# Side-chain edits at a nanobody interface with a Bacteriovorax receiver domain

The target is a response regulator receiver domain protein from Bacteriovorax sp. BSW11_IV: MRQGPALMKKIYFIERDRFLREFYEGFGKKYGVECYTDDSGIESTYIIKDMAPDVISLDVKTAIEVGLDEMMNVLNEEVISQIPVVLIQNPDEDLPEVLAKRAKKVLVRPLAIERLIDDLLE

The starting binder is a 118-residue nanobody: QVKLEESGGGLVQAGGSLRLSCAASGSLDSLRTVGWFRQAPGKEREFVADILIEFQYLYYADSVKGRFTIYRDNYKNTVYLQMNSLKPEDTAVYYCNAIDLTTGQEYWGQGTQVTVSS

The two are predicted to dock like this:
Amino acid sequence: MRQGPALMKKIYFIERDRFLREFYEGFGKKYGVECYTDDSGIESTYIIKDMAPDVISLDVKTAIEVGLDEMMNVLNEEVISQIPVVLIQNPDEDLPEVLAKRAKKVLVRPLAIERLIDDLLE
Amino acid sequence: QVKLEESGGGLVQAGGSLRLSCAASGSLDSLRTVGWFRQAPGKEREFVADILIEFQYLYYADSVKGRFTIYRDNYKNTVYLQMNSLKPEDTAVYYCNAIDLTTGQEYWGQGTQVTVSS
């Protein structure tokens, strides 16, 4: 099956911590990916749909702090529901079942950054 | 002010292993990052690995990926660098480095020599 030219993969990070958002935004040059960040995902439905990311990386603590109902409304929007979600959490955090069922996979820190990128794009 | 004390350097044959330790004088939770740099004679100091303490992300230089592992000890204020499959090219003085979480102040250890013989 023939594929078109290689396209740069797009990763949409939902992450409340500003230091981490800036850290993720720096991945593009080193890893050849296009990175977008959002501190909540709320009221970003049209931006996410327009950008059409290949994957959404969702910090579990961020999702809980934003509000699970509000987060799930975004993630289950008709178009956005087709985008894979990868959850990132710390080992001692509880994982809400509603997030786990929506997600393609769950990554538990500590994580090597190259492993994170590889796992997000798989 | 945080003080960093390295230990664990020494002489090892190629293919061997060493574990470096970086003991911090205060809680690791007061630090943004802890990591390692190295400098061989006549060369510039280069990044080896670090850990983002709060977020537990690990970052490695390409030259050590797959051979070195950085990790923290949850009971001691210590970060380790496990160095496996050592090569003569890894010969250098290894320095621990940390960034203060709130001030951004940079801290350096005094260095520990690693020598890998062929």

Numbering is sequential along each chain and follows no antibody scheme. The target site combines a largely hydrophobic helical surface (F19, L20, F23, Y24, I113 and L116) with E114, strand residue I88, loop residue D17 and a loop running from R109 to A112. The binder approaches it mainly through CDR2, with R32 of CDR1 and the framework residues D62 and K65 alongside.

All structures and effects described here are computed, with structure prediction taking the place of an assay. Each mutant is made from and compared with the baseline, the best design up to that point.

## 1. Q56L/Y59L

Given Q56L/Y59L, predicted binding to the target rises. Both edits lie in CDR2. Binder L56 keeps the glutamine's contact with target P110 and its backbone hydrogen bond to L111, and also reaches P91. Binder Y59 touched and hydrogen-bonded to target K30, whereas L59 rests against F23 and I113. Binder D62 also no longer sits near the like-charged target E114. Added hydrophobic packing may explain the gain, although neither edit is tested alone. This mutant becomes the baseline.

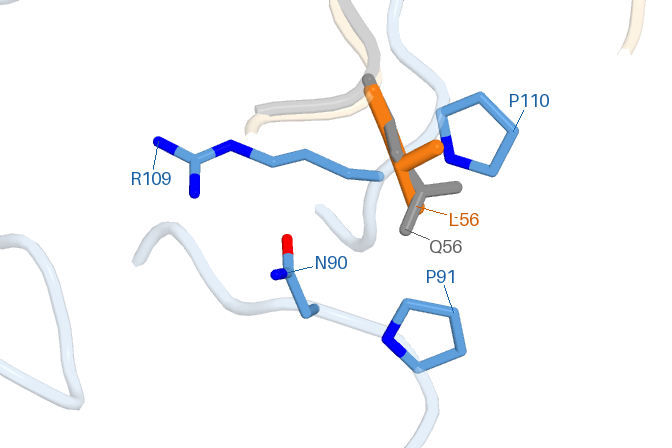
Q56L near target P91 and P110, with the old side chain in gray, the new one in orange and target residues in blue. In every panel, a dashed line is a polar contact in that particular model; the text counts only contacts that most of the models share.

## 2. R32H/L56F

The R32H/L56F mutant is expected to bind much less avidly than the baseline. In the baseline, binder R32 lies against target F19, and binder L56 against P91 and P110. The mutant cannot be placed reliably, so its contacts are unknown. Histidine may be too short to replace arginine, or phenylalanine too bulky beside the prolines.

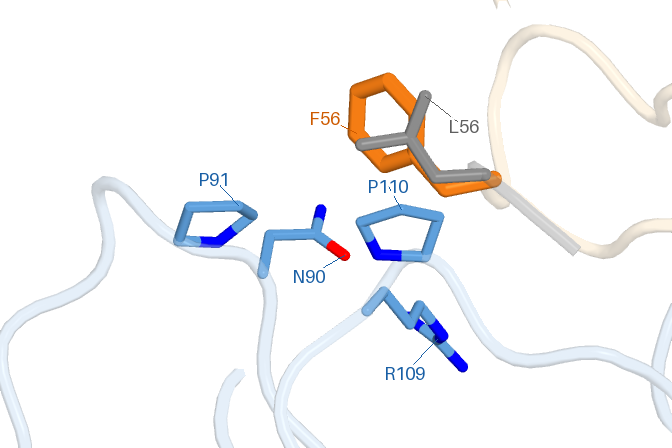
L56F beside target N90, P91, R109 and P110.

## 3. L56V/L59R

When introduced into the binder, L56V/L59R severely impairs predicted binding. No dependable complex emerges. Valine shortens the side chain facing the target's prolines, while arginine brings a charge to where leucine met target F23 and I113. That charge could also be repelled by nearby target K30, but the two edits cannot be separated.

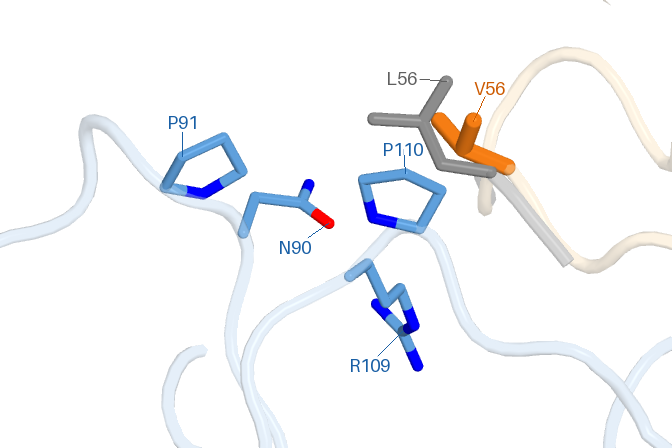
L56V with target P91, R109 and P110.

## 4. L56M/Y57D

The computed effect of L56M/Y57D is to weaken binding greatly. Binder Y57 has the broadest reach in the baseline: it touches target L20, F23, Y24, R109, L111, I113 and L116, and hydrogen-bonds to Y24 and R109. A small, charged aspartate is poorly suited to this mostly nonpolar pocket. It is a likelier cause than the conservative methionine, though the mutant's position is too uncertain to confirm this.

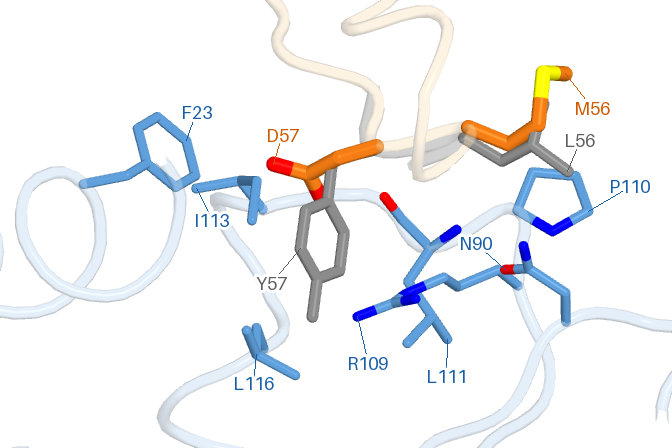
Y57D and L56M laid onto the baseline's pose, near target F23, R109, P110, L111, I113 and L116.

## 5. L52F/L58I

When L52F/L58I is modeled, the complex is strongly destabilized. Binder F52, in CDR2, meets target F19 and F23 just as leucine did, so the larger ring finds no new partner. Binder I58 retains the backbone hydrogen bonds to target L111 and I113 but loses leucine's packing against P110 and L111. This suggests that side-chain shape matters even where the backbone pairing survives.

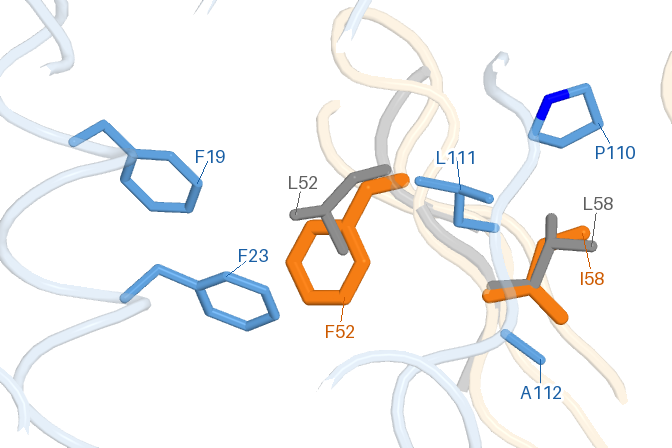
L58I and L52F with target F19, F23, P110, L111 and A112.

## 6. Y57I/L59Y

With Y57I/L59Y, predicted binding drops sharply. Binder I57 touches only target F23 and Y24, giving up the rest of the pocket and both of tyrosine's hydrogen bonds. The restored Y59 hydrogen-bonds to target K30 and contacts F27 and I113, but leaves F23. Binder L58 gains contact with target A112, and binder K65 forms a salt bridge with E114. These additions apparently cannot compensate, and hydrophobicity alone seems insufficient at position 57.

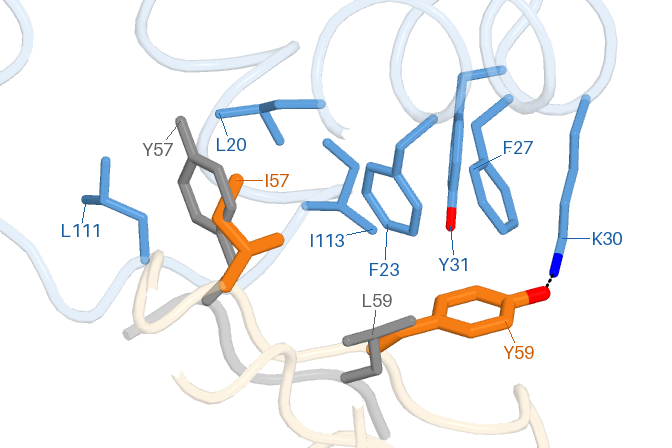
Y57I and L59Y among target L20, F23, F27, K30, L111 and I113.

## 7. F55L/L56W

The F55L/L56W mutant is predicted to hold the target far more weakly than the baseline. Binder F55, in CDR2, normally lies against target D17 and L20, with a backbone hydrogen bond to R109. Leucine removes its flat ring, and tryptophan adds considerable bulk next door. Either could disturb the loop's fit, but no trustworthy arrangement is available to show how.

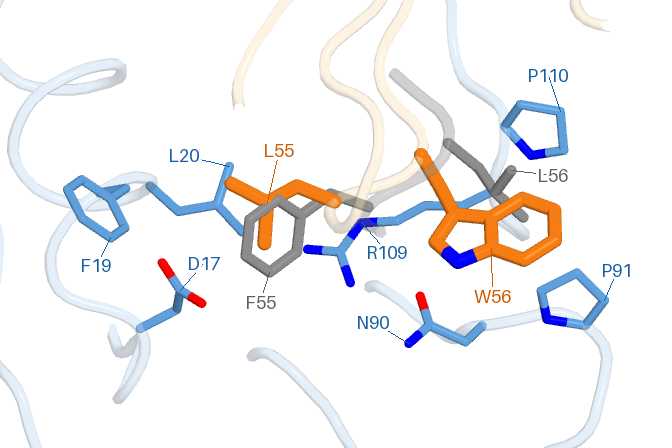
L56W and F55L near target D17, F19, L20, P91, R109 and P110.

## 8. R32Y/L58V

Introducing R32Y/L58V greatly impairs modeled binding, and the binder's placement becomes uncertain. Tyrosine replaces the flexible, charged side chain that met target F19. Valine, like the isoleucine tried earlier at binder position 58, branches close to the backbone and may fail to reproduce leucine's packing on target P110 and L111.

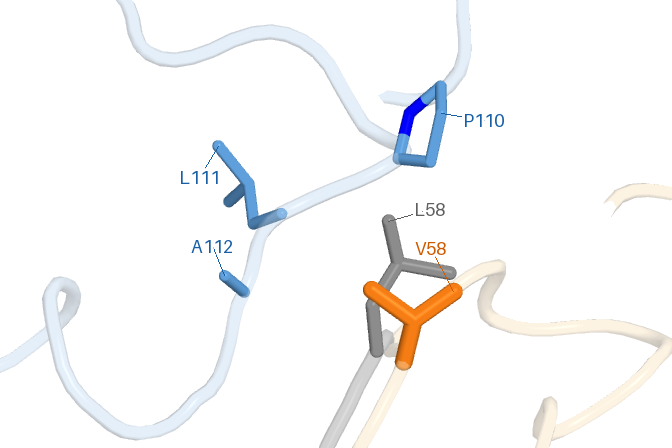
L58V beside target P110, L111 and A112.

## 9. F55A/L58Y

What F55A/L58Y does to predicted binding is weaken it drastically. Alanine removes the binder ring that covered target D17 and L20, while tyrosine puts a larger group beside the backbone hydrogen bonds to target L111 and I113. A gap at one position and crowding at the other are plausible, but remain conjecture without a reliable complex.

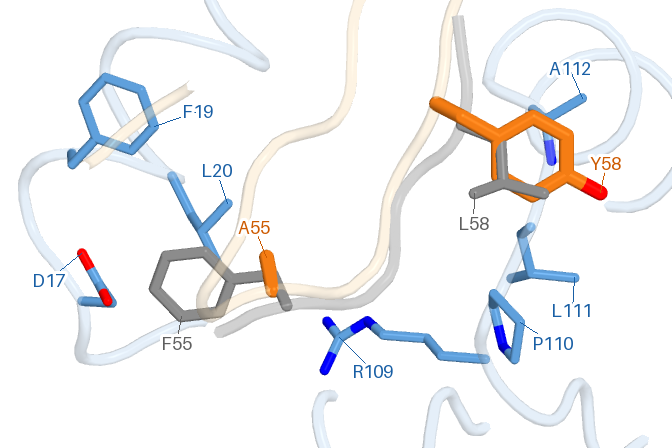
L58Y and F55A with target D17, L20, R109, P110, L111 and A112.

## 10. L52I/F55L

Modeling L52I/F55L yields a greatly destabilized complex with no well-defined orientation. Both edits preserve hydrophobicity but alter the shape presented to the target, at F19 and F23 for binder position 52 and at D17 and L20 for position 55. F55L has now appeared in two much poorer mutants, which casts suspicion on it without isolating it.

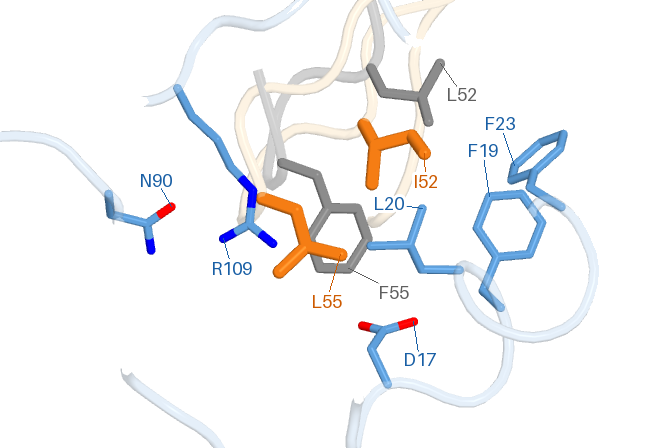
F55L and L52I near target D17, F19, L20, F23 and R109.

## 11. L52Y/L58F

Given L52Y/L58F, computed binding falls steeply. Aromatic rings replace two binder leucines, one facing target F19 and F23 and the other P110 and L111. The new contacts cannot be determined with confidence. Together with mutants 5 and 9, the result suggests that these positions gain nothing from extra bulk.

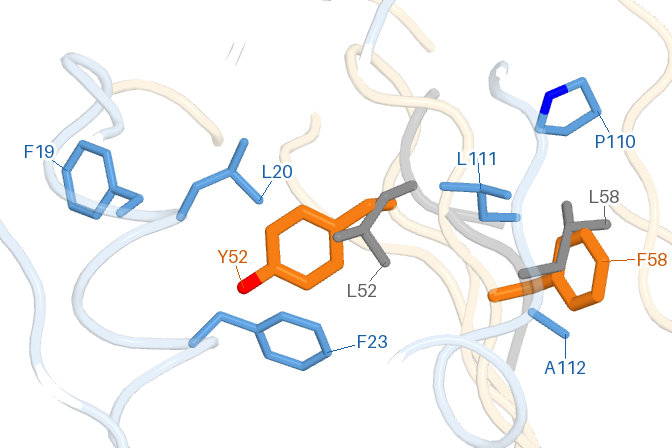
L58F and L52Y with target F19, F23, P110, L111 and A112.

## 12. R32P/L59D

The R32P/L59D mutant should, by prediction, bind much less avidly than the baseline. Binder P32 loses the contact with target F19, and binder D59 keeps I113 but leaves F23. The charge pairings look better: D59 forms a salt bridge with target K30, binder K65 forms another with E114, and binder E54 is no longer close to target D17. These gains seem not to offset the lost packing on the two phenylalanines, or possibly proline's constraint on CDR1.

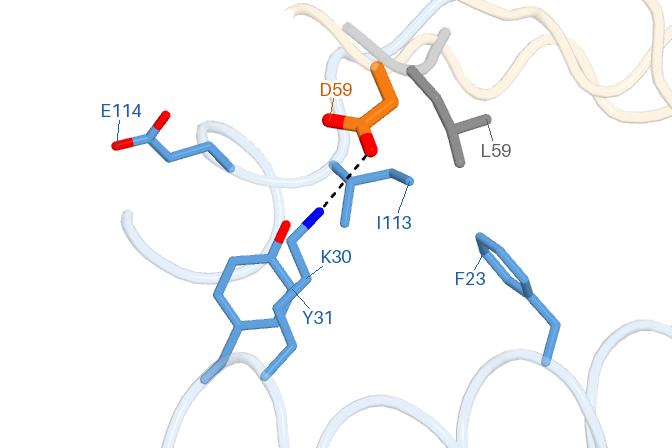
L59D among target F23, K30, I113 and E114.

## 13. F55V/L56Y

In this binder, F55V/L56Y severely impairs predicted binding. Binder V55 touches target L20 and R109 but loses D17 and the backbone hydrogen bond to R109. Binder Y56 keeps target P110 and the backbone bond to L111 but loses P91. Binder L58 also parts from target P110. The fit along the target loop thus appears looser, despite a salt bridge gained between binder K65 and target E114.

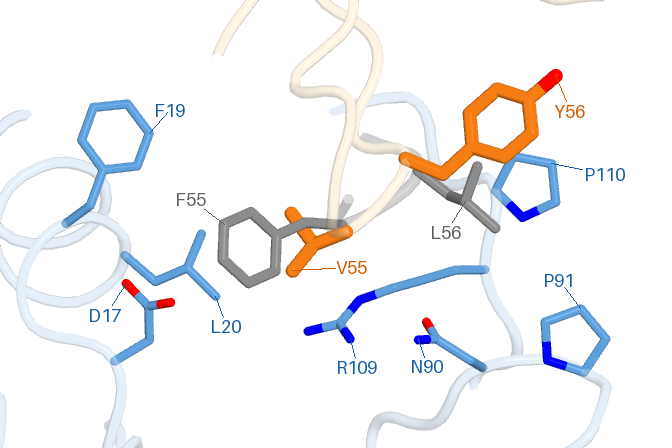
F55V and L56Y near target D17, L20, P91, R109 and P110.

## 14. S30R/L56Q

The predicted effect of S30R/L56Q is to strengthen binding. Binder position 30, in CDR1, makes no persistent target contact as either serine or arginine. The restored Q56 gives up target P91 but keeps P110 and the backbone bond to L111. Binder K65 gains a salt bridge with target E114, although binder D62 again approaches that like charge. The contacts do not clearly explain the gain, but they show that touching P91 is dispensable. This mutant becomes the baseline, retaining L59.

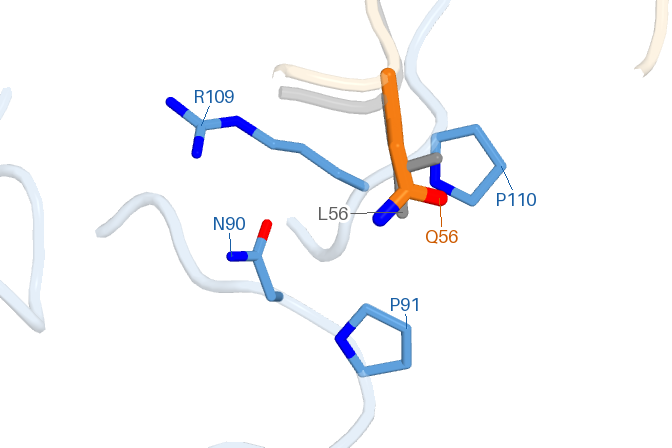
L56Q beside target N90, P91, R109 and P110.

## 15. R32S/Y57H

When R32S/Y57H is modeled, the complex is heavily destabilized and the binder has no reliable position. Serine is probably too short to reach target F19 as arginine did. Histidine keeps a ring at binder position 57, but a smaller, more polar one, which may neither fill the pocket nor reach target Y24 and R109 for hydrogen bonding.

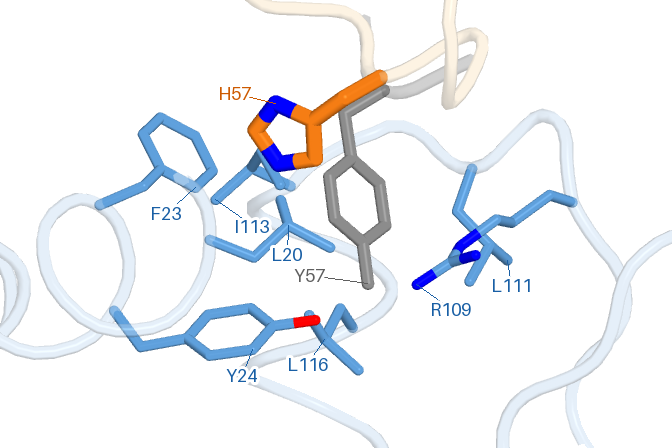
Y57H laid onto the baseline's pose, among target L20, F23, Y24, R109, L111, I113 and L116.

## 16. L52I/L101K

With L52I/L101K, predicted binding rises. Binder I52 contacts target F19 and F23, as leucine did, and position 101 in CDR3 has no lasting target contact before or after. The source of the gain is therefore unclear. Isoleucine is evidently tolerated here, which points further toward F55L as the problem in mutant 10, although the baselines differ. Both edits are kept.

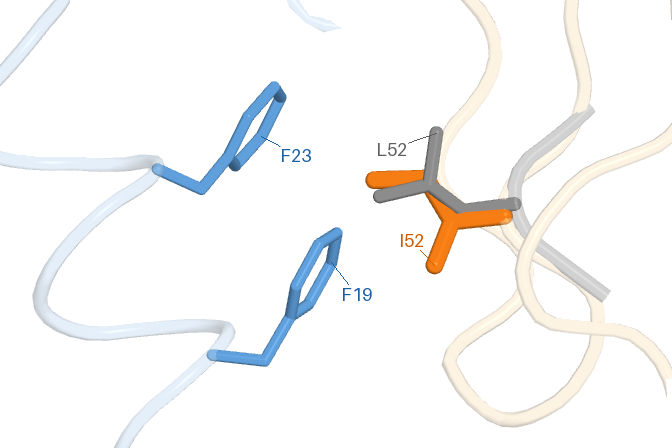
L52I against target F19 and F23.

## The best design and the target's preferences

Mutant 16 is the best design overall, with a confidently modeled interface and much stronger predicted binding than the starting nanobody. Because position 56 has returned to glutamine, its net edits are S30R/L52I/Y59L/L101K.

Its sequence is: QVKLEESGGGLVQAGGSLRLSCAASGSLDRLRTVGWFRQAPGKEREFVADIIIEFQYLLYADSVKGRFTIYRDNYKNTVYLQMNSLKPEDTAVYYCNAIDKTTGQEYWGQGTQVTVSS

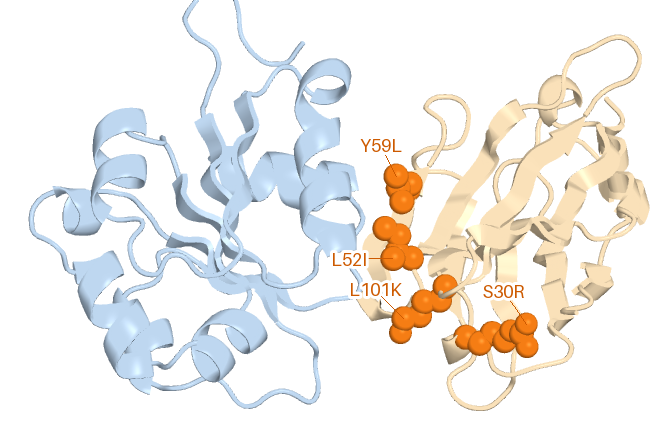
The whole final complex, with the target in pale blue, the binder in pale orange and side chains that differ from the start as orange spheres.

The predictions favor a CDR2 that pairs its backbone with the target while covering the adjacent hydrophobic surface. Binder positions 56 and 58 hydrogen-bond through their backbones to target L111, and 58 also to I113. Leucine is preferred at 58, while glutamine or leucine serves at 56. Tyrosine at binder position 57 is central, filling the pocket and hydrogen-bonding to target Y24 and R109.

Around this core, the favored binder residues are phenylalanine at 55 against target D17, F19, L20 and R109, isoleucine or leucine at 52 against F19 and F23, leucine at 59 against F23 and I113, and arginine at 32 against F19. Binder R30 and K101 accompany predicted gains but have no evident role at the interface.

Since all edits were paired, individual preferences remain inferences. With that limit, the predictions argue against shrinking binder positions 55 or 57, replacing R32 or L58, placing aromatic rings at 52 or 56, and putting a charge at 59. Peripheral salt bridges, such as that between binder K65 and target E114, occur in both better and poorer designs and appear to be no substitute for close hydrophobic packing.